The target was an HNH endonuclease from Caudoviricetes, the tailed bacteriophages, and its sequence may represent just one domain of the protein.

Target sequence: MSDELRAVLTEALKAHQVYQCSRSSWDDESIQWWQCHGCDFKSNTFPIKGINWVVLGEEIAANHQADVIASLPGVAVIQLPKPTEAVTMQDCAGSGKPFKPATLSRDGEVAKCSACGTNRYVRDDGSIEPHQVPVAAVVAEGEDK

Starting minibinder, 89 residues: SMEEELRKIFGDSELEISKGRKNPNEELIEVIIRSTSEKAQDKVQEWIDNTLLYYKSLGKKAEILKEYYPEVDDGILYYNFELDISIRN

The site centred on a target strand running from Tyr19 to Ser24, together with loop residues Ser25, Trp26, Asp27 and His37 and the helical residue Trp53. All structures and outcomes described here were predicted by a model, and none was verified by measurement.

The binder's third strand paired with the target strand, with Ile64, Lys66 and Tyr68 making backbone hydrogen bonds to target Ser24, Ser22 and Gln20, respectively. Binder Glu63 formed a salt bridge with target Arg23, while the binder's second helix lay against target Trp53, Ser24, Ser25 and Trp26. Each mutant was compared with the parent, meaning the best design up to that point.

Lys66Asn, in the binder's third strand, left the modelled interface about the same. Asparagine kept the bond to target Ser22, as expected for an interaction between backbones. Binder Gln41 gained a hydrogen bond to target Gln20, without evident benefit.

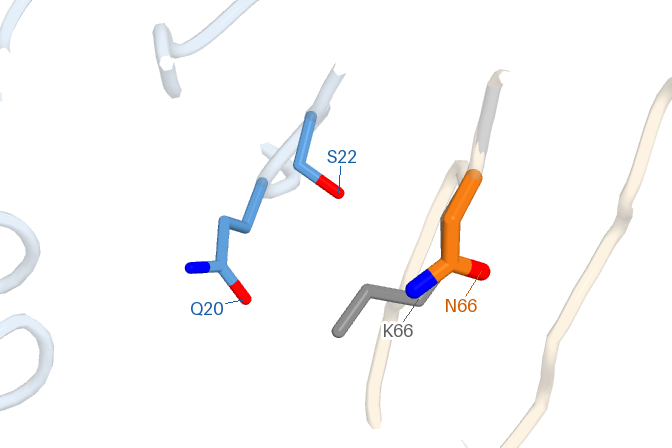
Lys66Asn, with the old side chain in gray, the new one in orange, and target Gln20 and Ser22 in blue. In every panel, a dashed line is a polar contact in that particular model; the discussion ignores those that don't recur across predictions.

Lys66Met improved the modelled interface and became the parent. Methionine preserved the backbone bond and laid its flexible, nonpolar side chain against target Gln20. Elsewhere, binder Gln41 gained hydrogen bonds to target Gln20 and Trp53, and binder Lys60 gained a backbone hydrogen bond to target Trp26, although binder Tyr69 lost contact with target Tyr19. Since asparagine had also removed the positive charge, the added contacts were a likelier explanation than neutralisation alone.

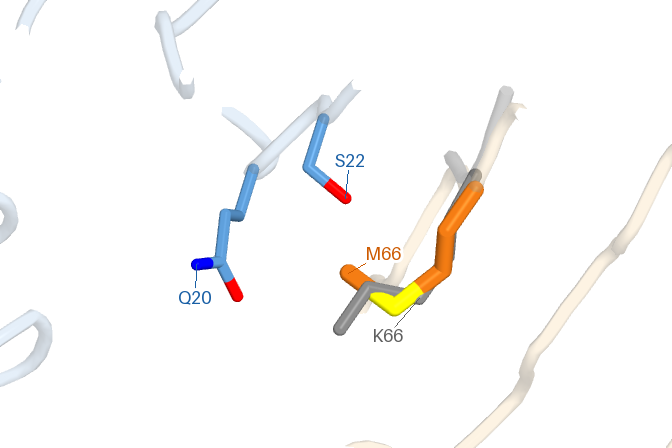
Lys66Met beside target Gln20 and Ser22.

With Glu67Asp, at the next strand position, the modelled interface held steady. The shorter acid still rested against target Tyr19, so the full reach of glutamate seemed unnecessary. Binder Met66 lost its contact with target Gln20.

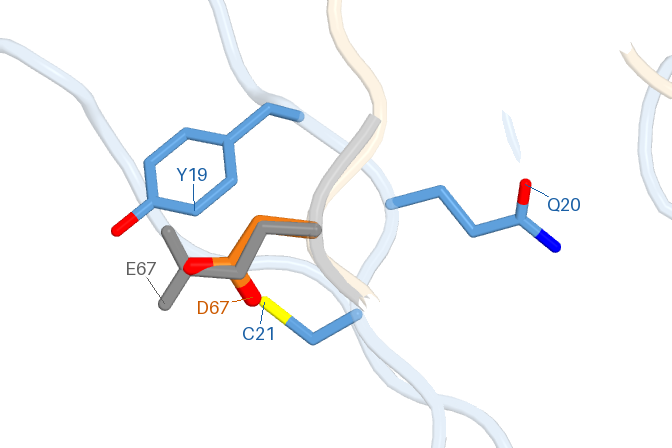
Glu67Asp with target Tyr19, Gln20 and Cys21.

Asp42Phe, in the binder's second helix, made the modelled interface deteriorate. Aspartate had only grazed target Trp53, and phenylalanine found no consistent partner. Both hydrogen bonds from binder Gln41 disappeared, as did the contact between binder Met66 and target Gln20, suggesting that the ring disturbed its surroundings without compensating.

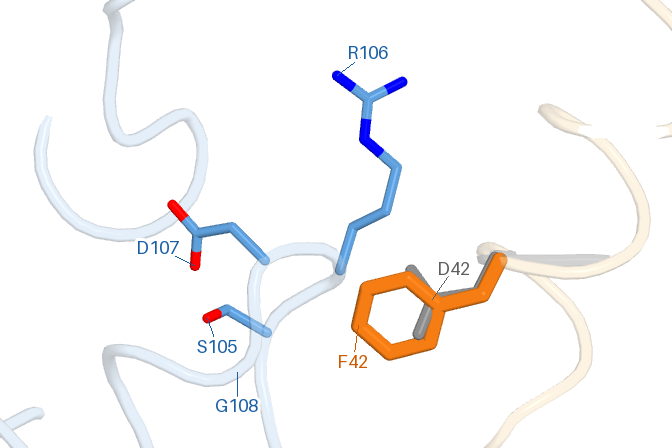
Asp42Phe, with the old binder overlaid on the new pose and target Ser105, Arg106, Asp107 and Gly108 drawn.

Gln41Phe, in the same helix, made no appreciable difference to the modelled interface. Glutamine had hydrogen-bonded to target Gln20 and Trp53 while leaning on the latter. Phenylalanine packed against both, and binder Met66 lost touch with Gln20. Aromatic packing apparently made up for the missing bonds.

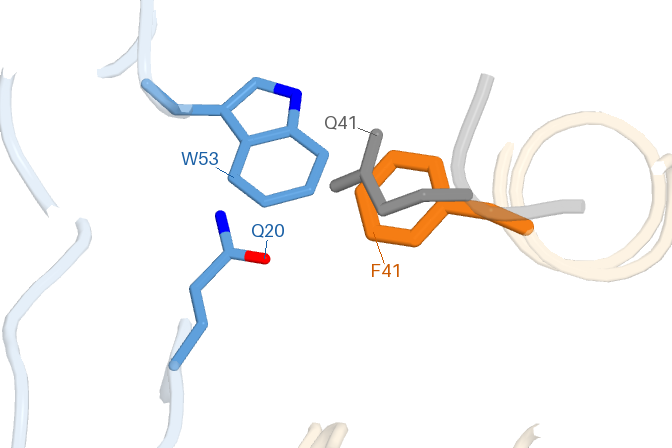
Gln41Phe with target Gln20 and Trp53.

With Glu67Pro, the modelled interface deteriorated sharply. Glutamate had contacted target Tyr19, but the mutant could not be placed reliably on the target. Proline restricts the backbone and lacks an amide hydrogen, so it probably distorted the pairing strand between binder Met66 and Tyr68.

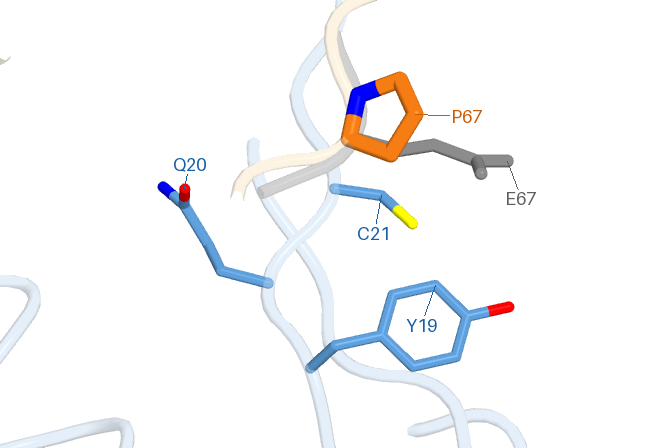
Glu67Pro with target Tyr19, Gln20 and Cys21.

Glu67Ile also caused the modelled interface to deteriorate. Isoleucine retained the contact with target Tyr19, but binder Gln41 lost its hydrogen bond to target Trp53, and binder Tyr69 came away from target His37. Isoleucine generally suits strands, so strand preference alone seemed insufficient here.

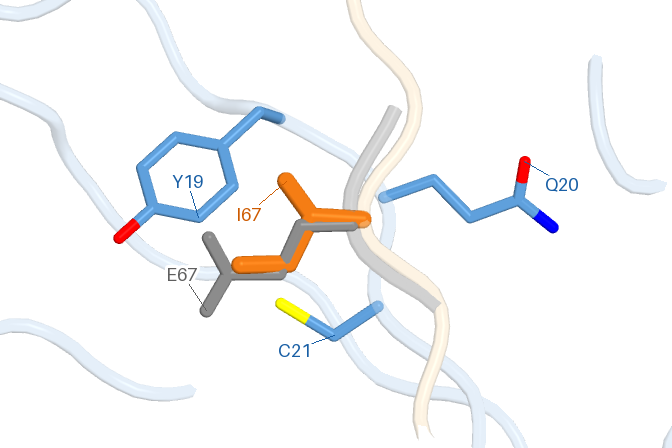
Gln20, Tyr19 and Cys21 of the target shown with Glu67Ile.

After Gln41Val, the modelled interface was comparable to the parent's. The small nonpolar side chain still met target Trp53, although both of glutamine's hydrogen bonds were gone and binder Met66 no longer touched target Gln20. As with phenylalanine, those bonds appeared replaceable when the tryptophan kept a packing partner.

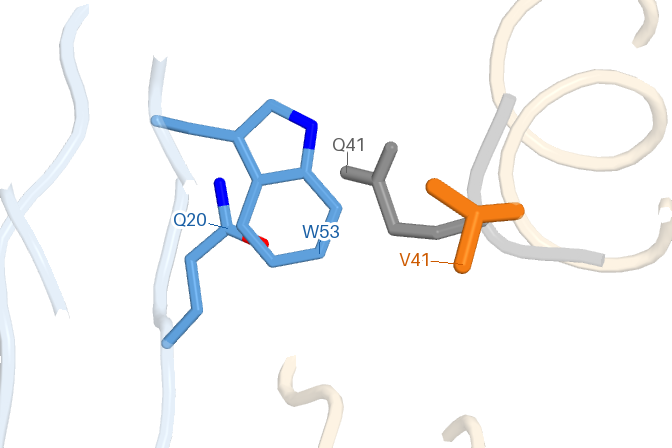
Gln41Val beside target Gln20 and Trp53.

Tyr69Asn, further along the binder's third strand, produced no net change in the modelled interface. Tyrosine had rested on target His37. Asparagine kept that contact, added a hydrogen bond to it and reached target Tyr19, while binder Met66 lost its contact with target Gln20. An aromatic ring was apparently optional here.

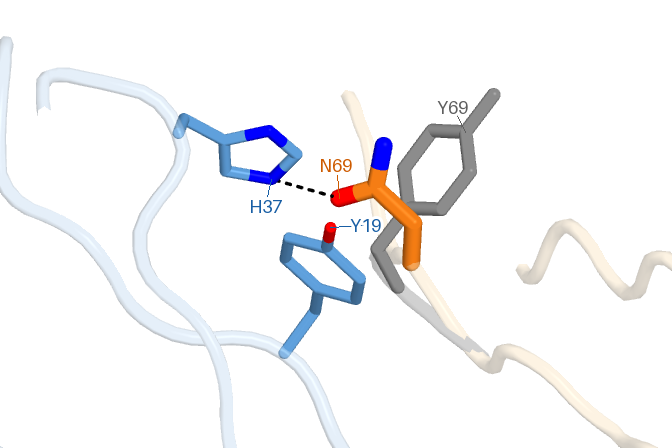
Tyr69Asn with target Tyr19 and His37.

Ile48Val, in the binder's second helix, led the modelled interface to deteriorate. Both side chains only brushed target Ser24. Binder Met66 lost its packing against target Gln20, but neutral mutants had lost it too, so the contacts did not explain the result. Removing a methylene group may have loosened packing within the binder.

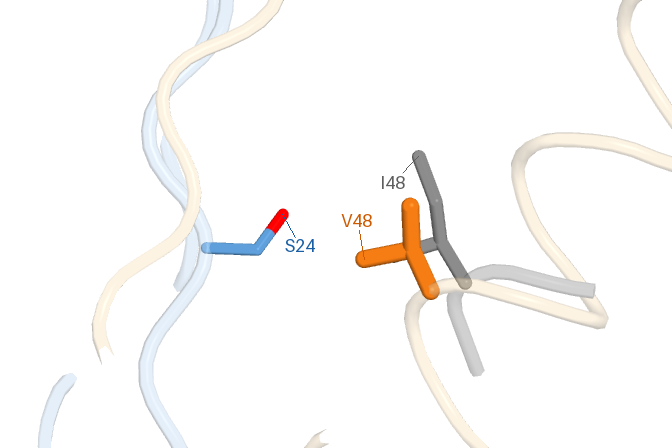
Ile48Val beside target Ser24.

Lys56Trp, later in that helix, left the modelled interface essentially level. Tryptophan lay against target Trp26, as lysine had. Binder Leu53 gained a contact with the same residue, while binder Lys60 lost its backbone hydrogen bond to it, perhaps an even exchange.

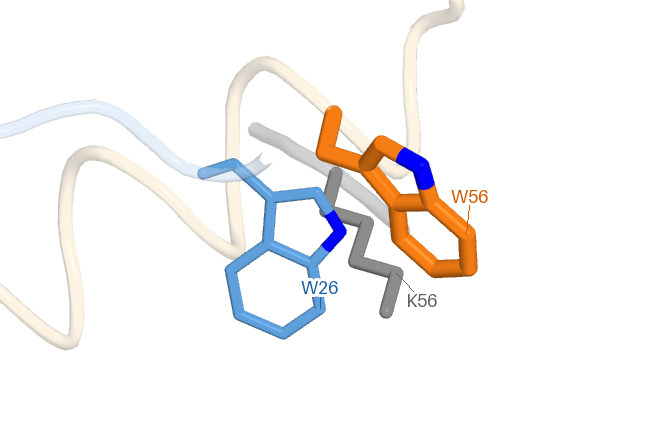
Lys56Trp with target Trp26.

With Lys56Met, the modelled interface again held steady. Methionine contacted target Trp26, with the same gain at binder Leu53 and loss at binder Lys60. Lysine, tryptophan and methionine all offer an extended nonpolar surface, which may have been all that the target's ring required.

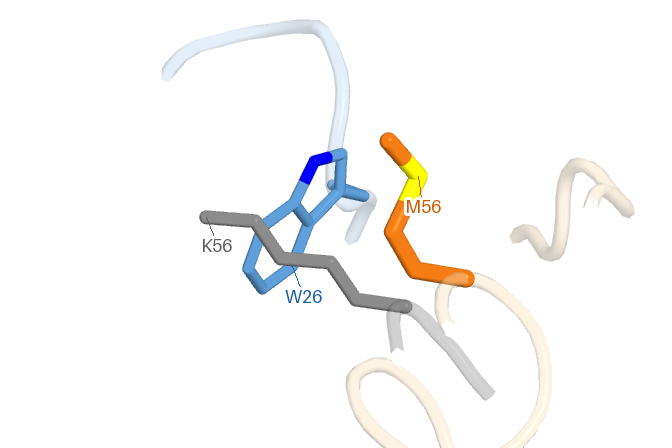
Lys56Met with target Trp26.

Lys61His, early in the binder's third strand, had little effect on the modelled interface. Lysine had made only glancing contact with target Trp26 and Asp27, whereas histidine packed against the first and hydrogen-bonded to the second. The closer contacts brought no predicted advantage, possibly because polar groups must give up bonds to water to pair with each other.

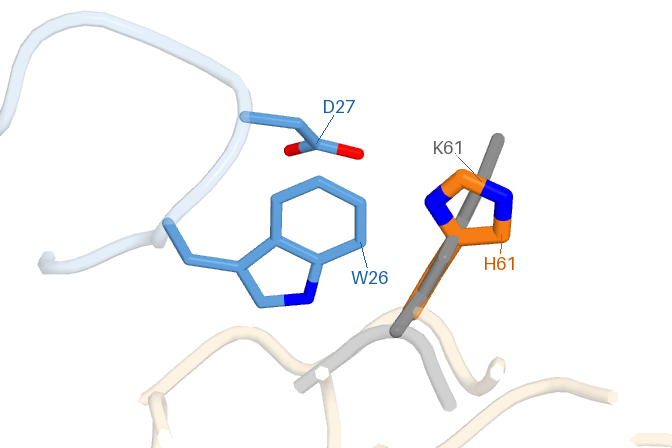
Lys61His beside target Trp26 and Asp27.

Glu67His made the modelled interface deteriorate. Histidine kept the contact with target Tyr19 and added one with target Cys21, so lost packing was not the explanation. Of the replacements at this position, only aspartate had matched glutamate. This suggested a preference for an acid, although no salt bridge was seen to account for it.

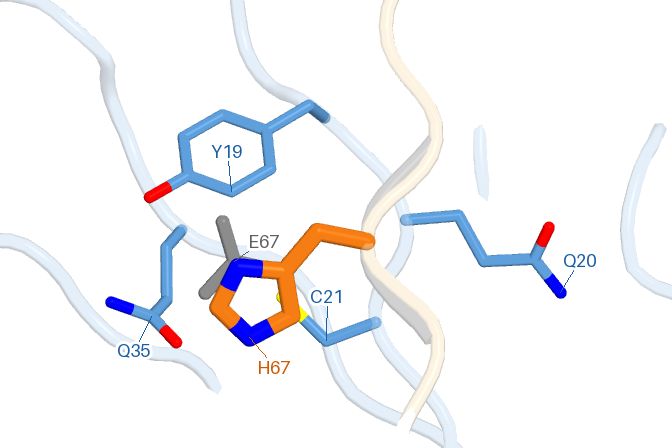
Glu67His, with the old binder overlaid on the new pose and target Tyr19, Gln20, Cys21 and Gln35 drawn.

With Gln41Tyr, the modelled interface improved, and the mutation joined Lys66Met in the parent. Tyrosine gave up glutamine's hydrogen bond to target Trp53, kept one to target Gln20 and packed against both residues. Phenylalanine had offered similar packing without a gain, which pointed to the hydroxyl group. Tyrosine probably suited this patch because it supplied a ring and a polar tip together.

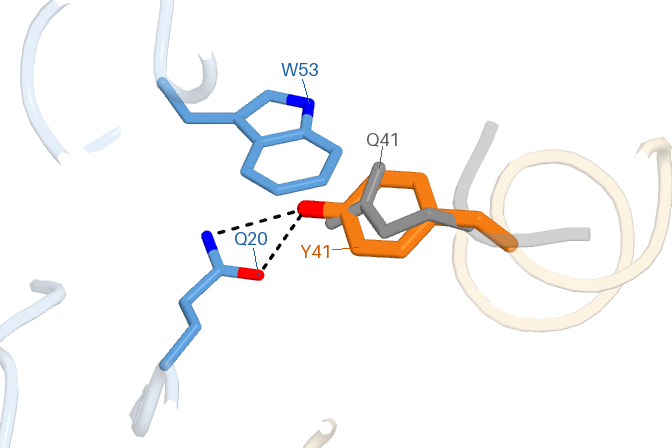
Gln41Tyr with target Gln20 and Trp53.

Ile48Tyr caused a large deterioration in the modelled interface. Where isoleucine had scarcely reached target Ser24, tyrosine packed against it and hydrogen-bonded to both it and target Ser22. These additions did not explain the outcome. Since the smaller valine had also fared worse, the position may have needed isoleucine's particular size and shape to seat the helix.

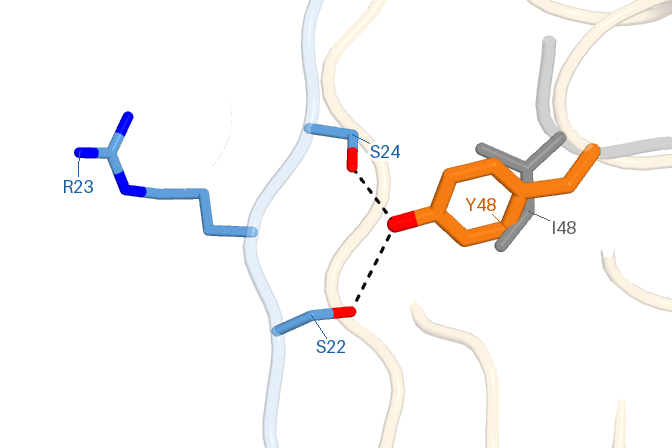
Ile48Tyr beside target Ser22, Arg23 and Ser24.

Gly11Pro, in a binder loop, left the modelled interface much as it was. Neither residue made lasting contact with the target. Proline was probably tolerated because this loop, unlike position 67, took no part in the strand pairing.

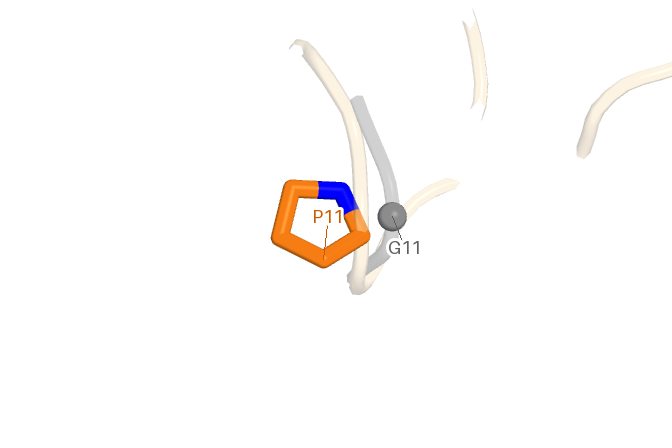
Gly11Pro, with no target residue near enough to be drawn.

The best design overall was Gln41Tyr/Lys66Met. Its modelled interface was greatly improved over that of the starting design and was predicted with confidence.

Final sequence: SMEEELRKIFGDSELEISKGRKNPNEELIEVIIRSTSEKAYDKVQEWIDNTLLYYKSLGKKAEILMEYYPEVDDGILYYNFELDISIRN

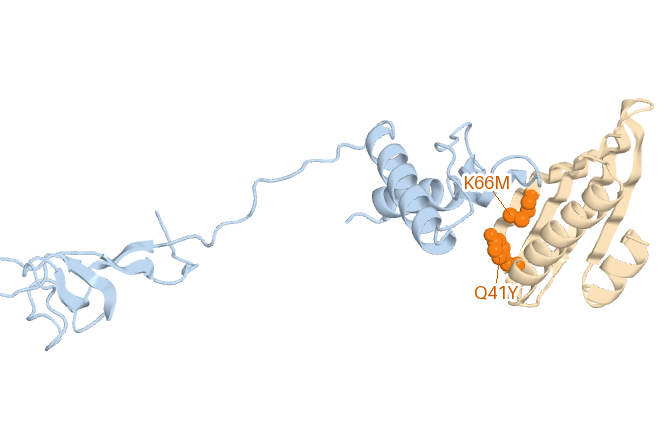
The whole final complex, with the target in pale blue, the binder in pale orange and the Gln41Tyr/Lys66Met side chains as orange spheres.

Taken together, the predictions favored a binder that paired with the target strand through the backbones of positions 64, 66 and 68. Around that pairing, binder Glu63 and Leu65 engaged target Arg23, binder Tyr68 met target Trp53, and binder Leu52 covered target Ser24 and Ser25, although these side chains were never varied. The preferred residue at binder position 41 was tyrosine, able to pack against target Trp53 while hydrogen-bonding to target Gln20. At binder position 66 it was methionine, even though its own packing against Gln20 came and went and was not evident in the final model.

The predictions also favored keeping an acid at binder position 67 and isoleucine at 48. There was more freedom at 56, where long or aromatic side chains served against target Trp26, and at 69, where tyrosine or asparagine could meet target His37. The changes to avoid were proline within the pairing strand, isoleucine or histidine at 67, phenylalanine at 42, and a smaller or much bulkier residue at 48, even when the replacement appeared to add contacts.